User: The surface this minibinder covers is mostly a stretch of β-sheet on holo-[acyl-carrier-protein] synthase, rich in isoleucines and serines.

Target: MIKGIGIDIVEVNRIEQAISRRKKFTERIFTQVEREYCLSKRRPHLHFAVRFAAKEAALKALGTGMRGVKWTDFEVRRDKWGKPYLYLNGNAAAVARERGICDIFISLSFSRESAVASAIAVGTE

Starting binder, 83 residues: GERRVIVKYGKKGILITVEGLPIDFPIGYTLSIEMLEKALEEAYKMLKILKQYPEDPNVKRYIEAVRTVIKELKKLLKKKKAQ

Predicted structure:
């Protein structure tokens, strides 16, 4: 059963500016796993931007807003083939269970200036 | 139907929602051609996945909303390419 859907579009420069202006920005938004991955890349801001878009899209698909949910409750991970997927922790996972959501599928796309992500929350009827 | 796709036209962009469902698609008028093409690509991927749930009571509304997003993205893309 489809429980919610979302799409988000992020300009890479917006993320770059936020990181440069706010020292704690990446720590507040991204998990250590995500930060280590993004910083290992030639263009870290691109990888940060698409993960931010993924978390925004997932929050829209979750349908509850930000109450009691931290950005670091959403973690974009990669499987053994390098495919990104979303892992939920903390209160985001609890909210998903309460809404009958078993999984949130994500898709990530980016170019040199932009990042787009989509999310589909699915669960039992 | 009971849940309508709502398109709101604002000064800075278009917002597409579905009444009473967790869906929200903001489309800014200032998005570049590249960003609009990427958003369109993601919308088509989403449509493909939604079509795999034909028994879902809300899936027709989700499909209608995504098709509306695709329509508006194509309109903006065509306008920007004509400039």
């Amino acid at each position: 059963m489809i429980k919610g859907i979302g799409i988000d579009i992020v300009e890479v420069n917006r993320i770059e500016q936020a990181i440069s202006r706010r020292k704690k920005f990446t720590e507040r938004i991204f998990t250590q796993v995500e930060r280590e991955y993004c910083l290992s890349k030639r263009r870290p801001h691109l990888h940060f931007a698409v993960r931010f878009a993924a978390k925004e899209a997932a929050l829209k698909a979750l349908g509850t807003g930000m109450r009691g949910v931290k950005w670091t409750d959403f973690e974009v991970r990669r499987d053994k083939w390098g495919k990104p997927y979303l892992y939920l922790n903390g209160n985001a996972a609890a909210v998903a269970r309460e809404r009958g959501i078993c999984d949130i599928f994500i898709s990530l796309s980016f170019s040199r200036e932009s990042a787009v992500a989509s999310a589909i929350a699915v669960g039992t009827e | 139907g009971e849940r309508r796709v709502i398109v709101k036209y604002g000064k800075k962009g278009i917002l597409i929602t579905v009444e009473g469902l967790p869906i929200d698609f903001p489309i800014g008028y200032t998005l570049s051609i590249e960003m609009l093409e990427k958003a369109l690509e993601e919308a088509y991927k989403m449509l493909k996945i939604l079509k795999q749930y034909p028994e879902d009571p809300n899936v027709k509304r989700y499909i209608e909303a995504v098709r509306t997003v695709i329509k508006e993205l194509k309109k903006l893309l065509k306008k920007k390419k004509a400039q």

How are its variants compared?

Advisor: Each step is compared with the parent sequence, the best design up to that point. All structures and outcomes here come from computation, with nothing measured.

User: Start with D56F. The binder's loop residue Asp56 rests against target Met1 and Ile2, and hydrogen-bonds to the Ile2 backbone. True or false: the variant is predicted to outperform the parent sequence.

Advisor: False, it is predicted to underperform, so Asp56 stays. The phenylalanine cannot be placed reliably. Its side chain cannot make that hydrogen bond, which may explain the loss.

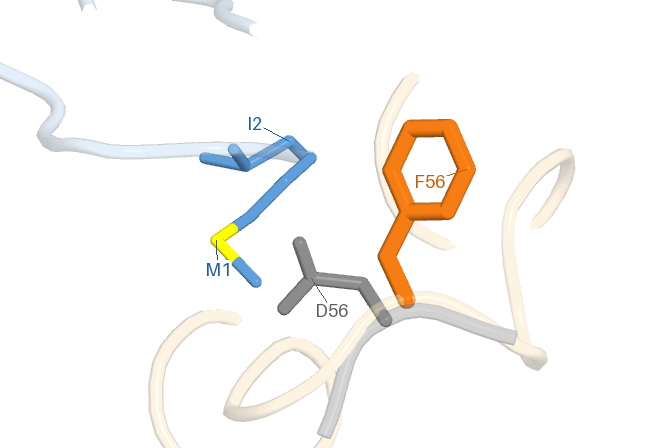
D56F beside target Met1 and Ile2, with the old side chain gray, the new one orange and target residues blue. Each close-up shows one of several predicted models, with close polar atoms joined by dashes; a bond that most other predictions lack is treated as absent in the text.

User: Val replaces Ile23, which lies in the binder's third strand against target Ile5. Is the I23V variant a poorer predicted binder than the parent sequence?

Advisor: No, it is predicted to be a better one, and I23V is carried forward. Valine still touches target Ile5, and binder Asp24 gains contact with target Lys60. A smaller β-branched residue may let the strand settle closer.

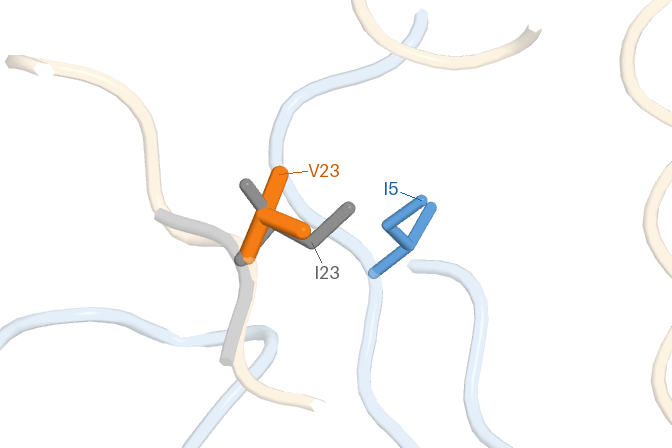
I23V beside target Ile5.

User: Next come G28P and E42H together. Binder Gly28 has no lasting target contact. Glu42, in the first helix, hydrogen-bonds to target Ser107, Ser109 and Ser118 and touches Val116. Assuming this variant were built, would it beat the parent sequence?

Advisor: Most likely, yes, by the prediction, and both substitutions are kept. Pro28 only grazes target Ile9. His42 retains the bonds to target Ser109 and Ser118 while lying against Ser107, Leu108, Val116 and Ala117. A flat, polar ring plausibly suits this patch of small side chains, though neither substitution is tested alone.

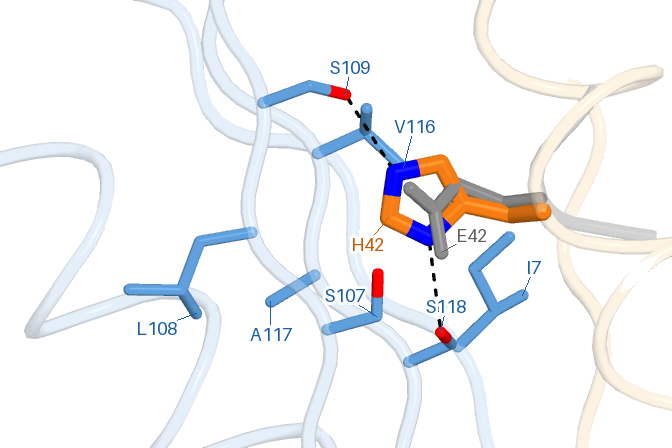
E42H among target Ile7, Ser107 to Ser109 and Val116 to Ser118.

User: Now M46E with Y62F. Binder Met46, in the first helix, touches target Ile5, Ser118 and Ile120. Tyr62, in the second, meets target Ile2 and Ile5 and hydrogen-bonds to the Ile2 backbone. Claim: this variant is a better predicted binder. Agree or disagree?

Advisor: Disagree; it is predicted to bind far worse, and the parent sequence stands. Glu46 loses target Ile5, Phe62 loses the hydrogen bond, and binder Asp24 loses its salt bridge to target Lys60. A charge beside isoleucines is probably costly, but this pair cannot show how the blame divides.

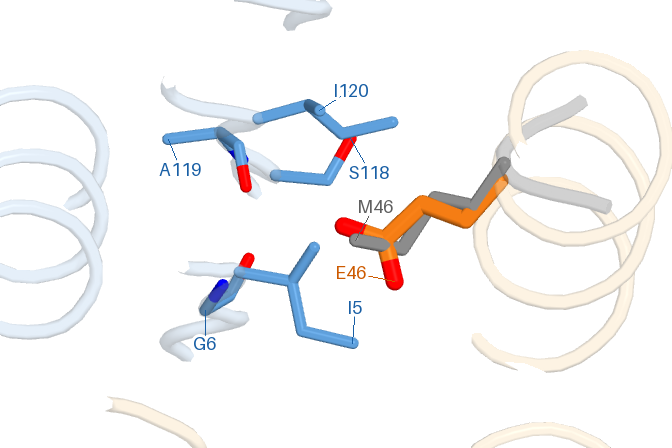
M46E among target Ile5, Gly6, Ser118, Ala119 and Ile120.

User: Take Y62F alone, removing the hydroxyl that bonds to the target's Ile2 backbone. Would the binder be expected to bind better or worse?

Advisor: Worse, by the prediction, so Tyr62 stays. Phenylalanine touches target Ile2, Gly4 and Ile5, and binder Pro26 reaches target Lys60, but the hydrogen bond and the Asp24 salt bridge are again missing. The hydroxyl appears to matter. Since this loss is smaller than the pair's, M46E probably does harm of its own.

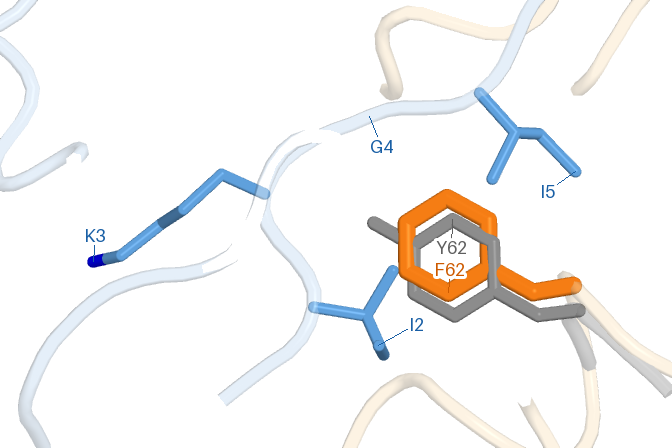
Y62F beside target Ile2, Lys3, Gly4 and Ile5.

User: Binder Ile49, in the first helix, leans on target Ile120. Does I49W sacrifice predicted binding strength?

Advisor: Yes, a great deal of predicted strength is lost, and the substitution is dropped. Tryptophan reaches target Phe105 as well as Ile120, but target Ile7 loses its backbone hydrogen bond with binder Asp24 and its contact with binder Pro26. The bulky ring may shift the binder enough to loosen its third strand.

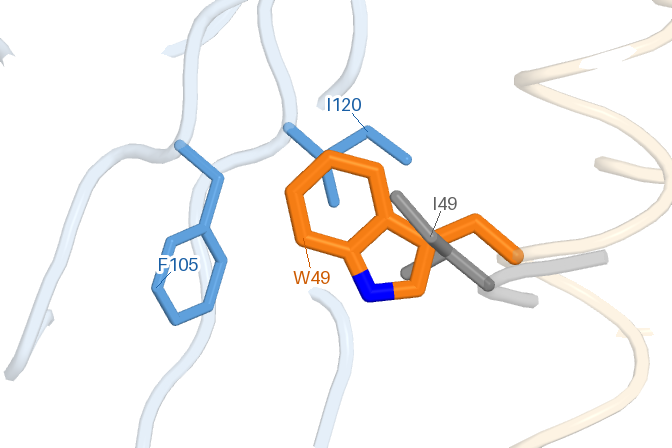
I49W beside target Phe105 and Ile120.

User: The next step combines A39M and I49L in that helix. Ala39 has no consistent target contact, while Ile49 touches target Ile120. True or false: this variant would outperform the parent sequence.

Advisor: True, it is predicted to bind better, and both are carried forward. Met39 reaches target Ile7 and Ile9, and Leu49 meets target Phe105 and Ile120, although binder Leu31 lets go of target Ile9. Methionine may fill a hydrophobic gap, and leucine reaches Phe105 without tryptophan's bulk. Either or both could account for the gain.

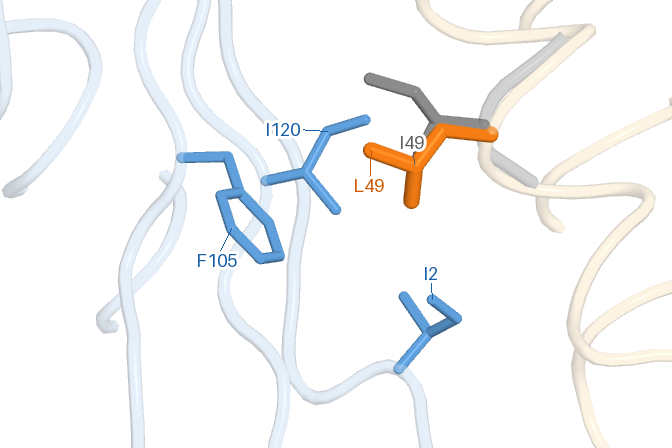
I49L among target Ile2, Phe105 and Ile120.

User: Consider P22F with M35N. Binder Pro22, in a loop, touches target Lys3, Gly4 and Gly63 and shares a backbone hydrogen bond with Ile5. Met35, in the first helix, covers target Ser111, Ser114, Ala115 and Val116. Is this variant a poorer predicted binder?

Advisor: Yes, it is predicted to be far poorer, and neither is kept. Phe22 holds the backbone bond but trades target Lys3 and Gly4 for Arg99. Asn35 hydrogen-bonds to target Ser111 and Ser114 and touches Ile9, but leaves Ala115 and Val116. Binder Met39 also loses target Ile9. Lost packing at either site may outweigh the new bonds.

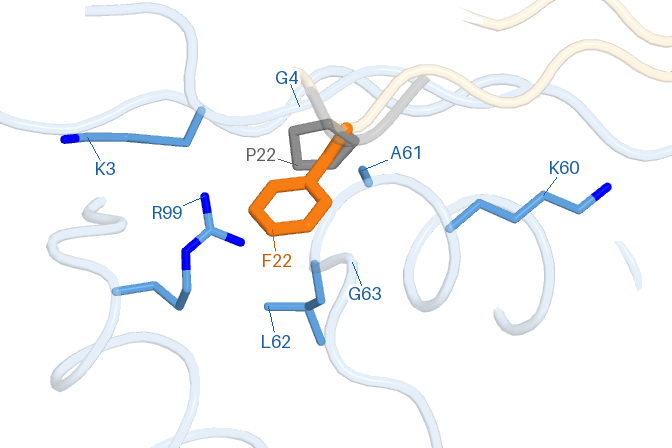
P22F among target Lys3, Gly4, Lys60 to Gly63 and Arg99.

User: Now K38L with H42N, both in the first helix. Lys38 lies along target Ser109, Phe110 and Ser111. His42 spans target Ser107 to Ser109 and Val116 to Ser118, bonding to Ser109 and Ser118. If built, would this variant beat the parent sequence?

Advisor: Probably not; it is predicted to fall far short and is set aside. Leu38 touches target Ser109, Phe110, Ser114 and Val116. Asn42 keeps both serine bonds and adds one to the target's Ser107 backbone, yet its packing shrinks to Val116. Binder Asp24 loses its backbone bonds to target Ile5 and Ile7. Hydrogen bonds may not replace the ring's broad contact, though K38L could contribute.

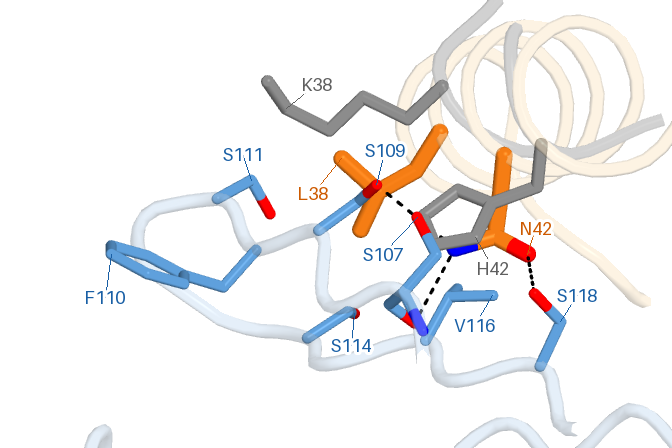
H42N and K38L among target Ser107, Ser109 to Ser111, Ser114, Val116 and Ser118.

User: Pair H42N with P26Y instead. Binder Pro26, in the third strand, touches target Ile7, and His42 covers the serine patch. Claim: this variant is predicted to bind better. Agree or disagree?

Advisor: Disagree; predicted binding is far worse, so the parent sequence is unchanged. Tyr26 finds no stable contact. Asn42 touches target Ile7 and Val116 and bonds only to Ser118, while binder Asp24 again loses both backbone bonds. Either substitution could be unsettling the strand.

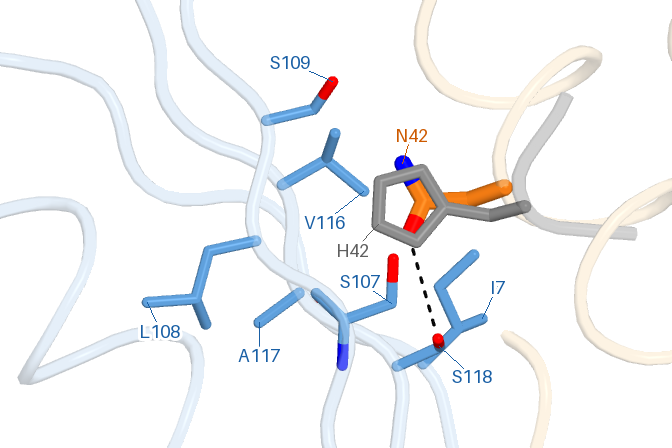
H42N among target Ile7, Ser107 to Ser109 and Val116 to Ser118.

User: What about Y9F with H42N? Binder Tyr9, in the first strand, makes no regular target contact, unlike His42 on the serines. Would predicted binding be better or worse?

Advisor: Far worse in the model, and neither is kept. Phe9 likewise has no regular contact. Asn42 bonds to target Ser118 and the Ser107 backbone but loses the ring's packing, and binder Asp24 loses its backbone bond to target Ile5. H42N is never tested alone, but three large losses with different partners make it the likely cause.

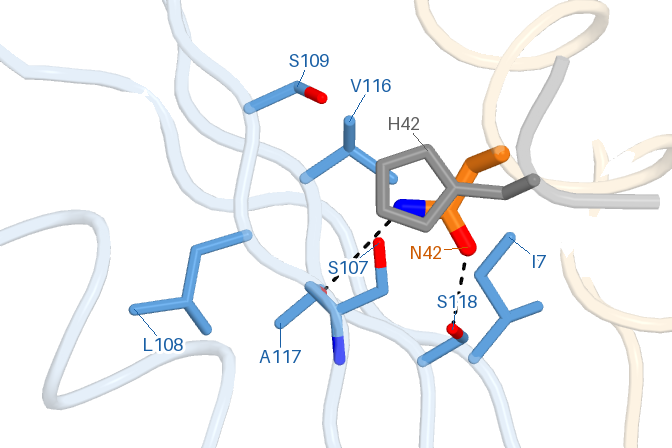
H42N with target Ile7, Ser107, Leu108, Ser109, Val116, Ala117 and Ser118.

User: Binder Asp24 pairs its backbone with target Ile5 and Ile7 and forms a salt bridge with Lys60. Does D24E sacrifice predicted binding strength?

Advisor: Yes, predicted strength falls, so Asp24 stays. Glutamate makes the same contacts, so these do not explain the result. Elsewhere, binder Lys38 loses target Ser111 and binder Met46 loses target Ile5, perhaps because the longer side chain nudges the binder.

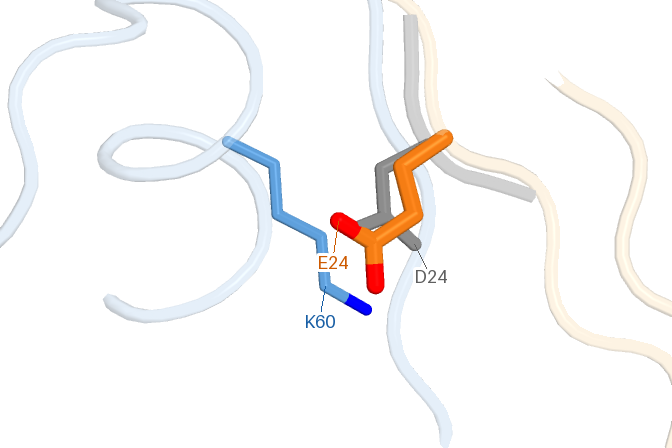
D24E beside target Lys60.

User: The binder's loop residue Tyr53 sits against target Ile2 and Val122. True or false: the Y53T variant would outperform the parent sequence.

Advisor: False, it is predicted to underperform badly, and Tyr53 remains. Threonine touches target Ile2 but not Val122. Binder Tyr62 gains a bond to the target's Lys3 backbone, but the third strand loses a backbone bond to target Ile5 and a contact with Ile7. The ring's reach probably helps seat this end of the binder.

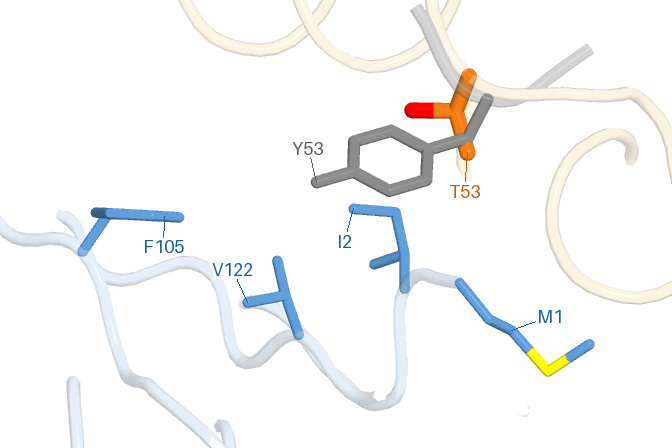
Y53T among target Met1, Ile2, Phe105 and Val122.

User: Return to binder Met35, which covers target Ser111 and Ser114 to Val116. Is the M35S variant a poorer predicted binder?

Advisor: Yes, it is predicted to be poorer, so Met35 stays. Serine hydrogen-bonds to target Ser111 and Ser114, and binder Glu34 gains a salt bridge with target Arg112, but methionine's packing is gone. As with asparagine, polar bonds here seem a poor exchange for a long nonpolar side chain.

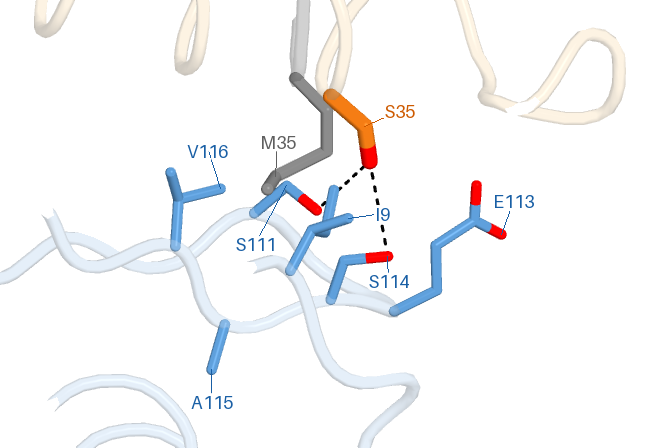
M35S among target Ile9, Ser111 and Glu113 to Val116.

User: Next are E34Q and M39F, in the first helix. Glu34 touches target Ser111, and Met39 touches target Ile7 and Ile9. Assuming the variant were built, would it beat the parent sequence?

Advisor: Probably not; it is predicted to fall well short, and both are dropped. Gln34 only brushes target Ser111. Phe39 keeps both isoleucine contacts, but binder Pro22 loses target Lys3, Gly4 and its backbone bond with Ile5. A rigid ring might pry the strand away, though its effect cannot be separated from that of E34Q.

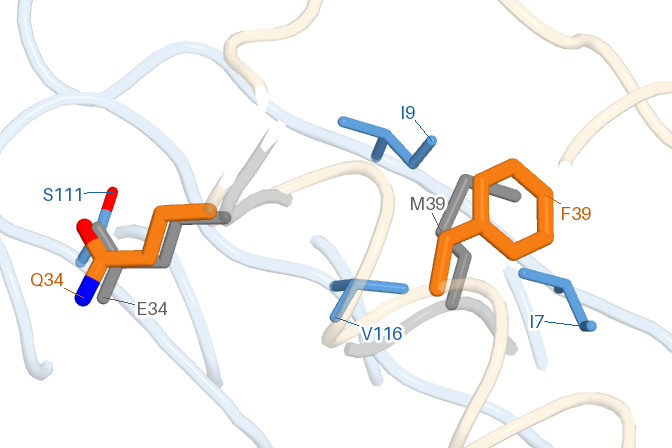
M39F and E34Q among target Ile7, Ile9, Ser111 and Val116.

User: Binder Phe25, in the third strand, lies on target Ile5 and Ile7. Would the binder be expected to bind better or worse after F25L?

Advisor: Better, by the prediction, and F25L is kept. Leucine touches target Gly6 as well as both isoleucines. Binder Pro28, Met46 and Leu50 gain contacts with target Ile9, Ile7 and Ile120 respectively, while binder Met39 loses Ile7. As with I23V, a smaller hydrophobic side chain may allow a closer fit.

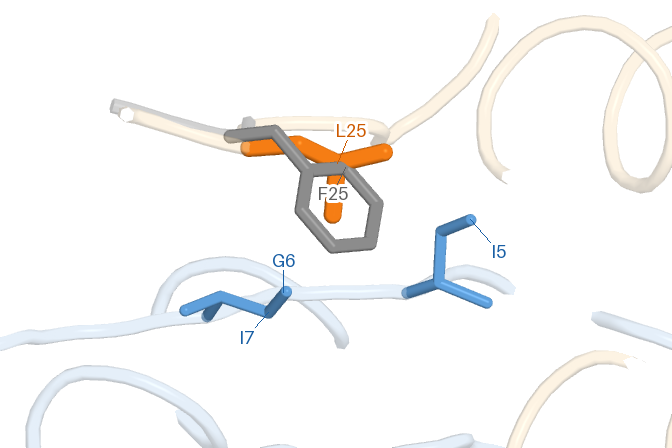
F25L beside target Ile5, Gly6 and Ile7.

User: Which design ranks best overall?

Advisor: The one carrying I23V, F25L, G28P, A39M, E42H and I49L. It is predicted to bind far better than the start, with a confidently modelled interface.

Its sequence: GERRVIVKYGKKGILITVEGLPVDLPIPYTLSIEMLEKMLEHAYKMLKLLKQYPEDPNVKRYIEAVRTVIKELKKLLKKKKAQ

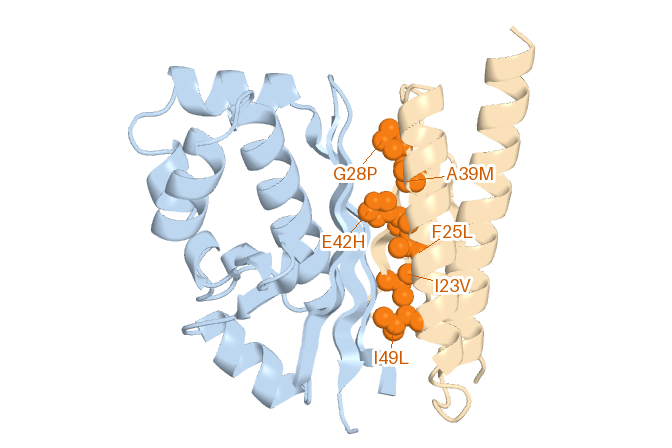
The whole final complex, with the target pale blue, the binder pale orange and side chains that differ from the start as orange spheres.

User: What does this target want from a binder?

Advisor: The predictions favor a binder strand that pairs, through the backbones of Pro22 and Asp24, with target Ile5 and Ile7. They prefer modest hydrophobic side chains at binder positions 23 and 25, and aspartate over glutamate facing target Lys60.

In the binder's first helix, they favor Met35, Met39, Met46 and Leu49 as nonpolar cover for the sheet, with His42 both packing against and bonding to the target's serines. Around target Ile2, they favor the ring of binder Tyr53 and the hydrogen bonds from binder Asp56 and Tyr62.

They disfavor tryptophan at binder position 49, small polar residues at 35 and 53, and phenylalanine at 56 or 62. Paired substitutions also argue against asparagine at 42, glutamate at 46 and, less clearly, phenylalanine at 22 or 39. Many of the largest predicted losses come with broken strand pairing, so a new local contact is best judged by whether that pairing survives.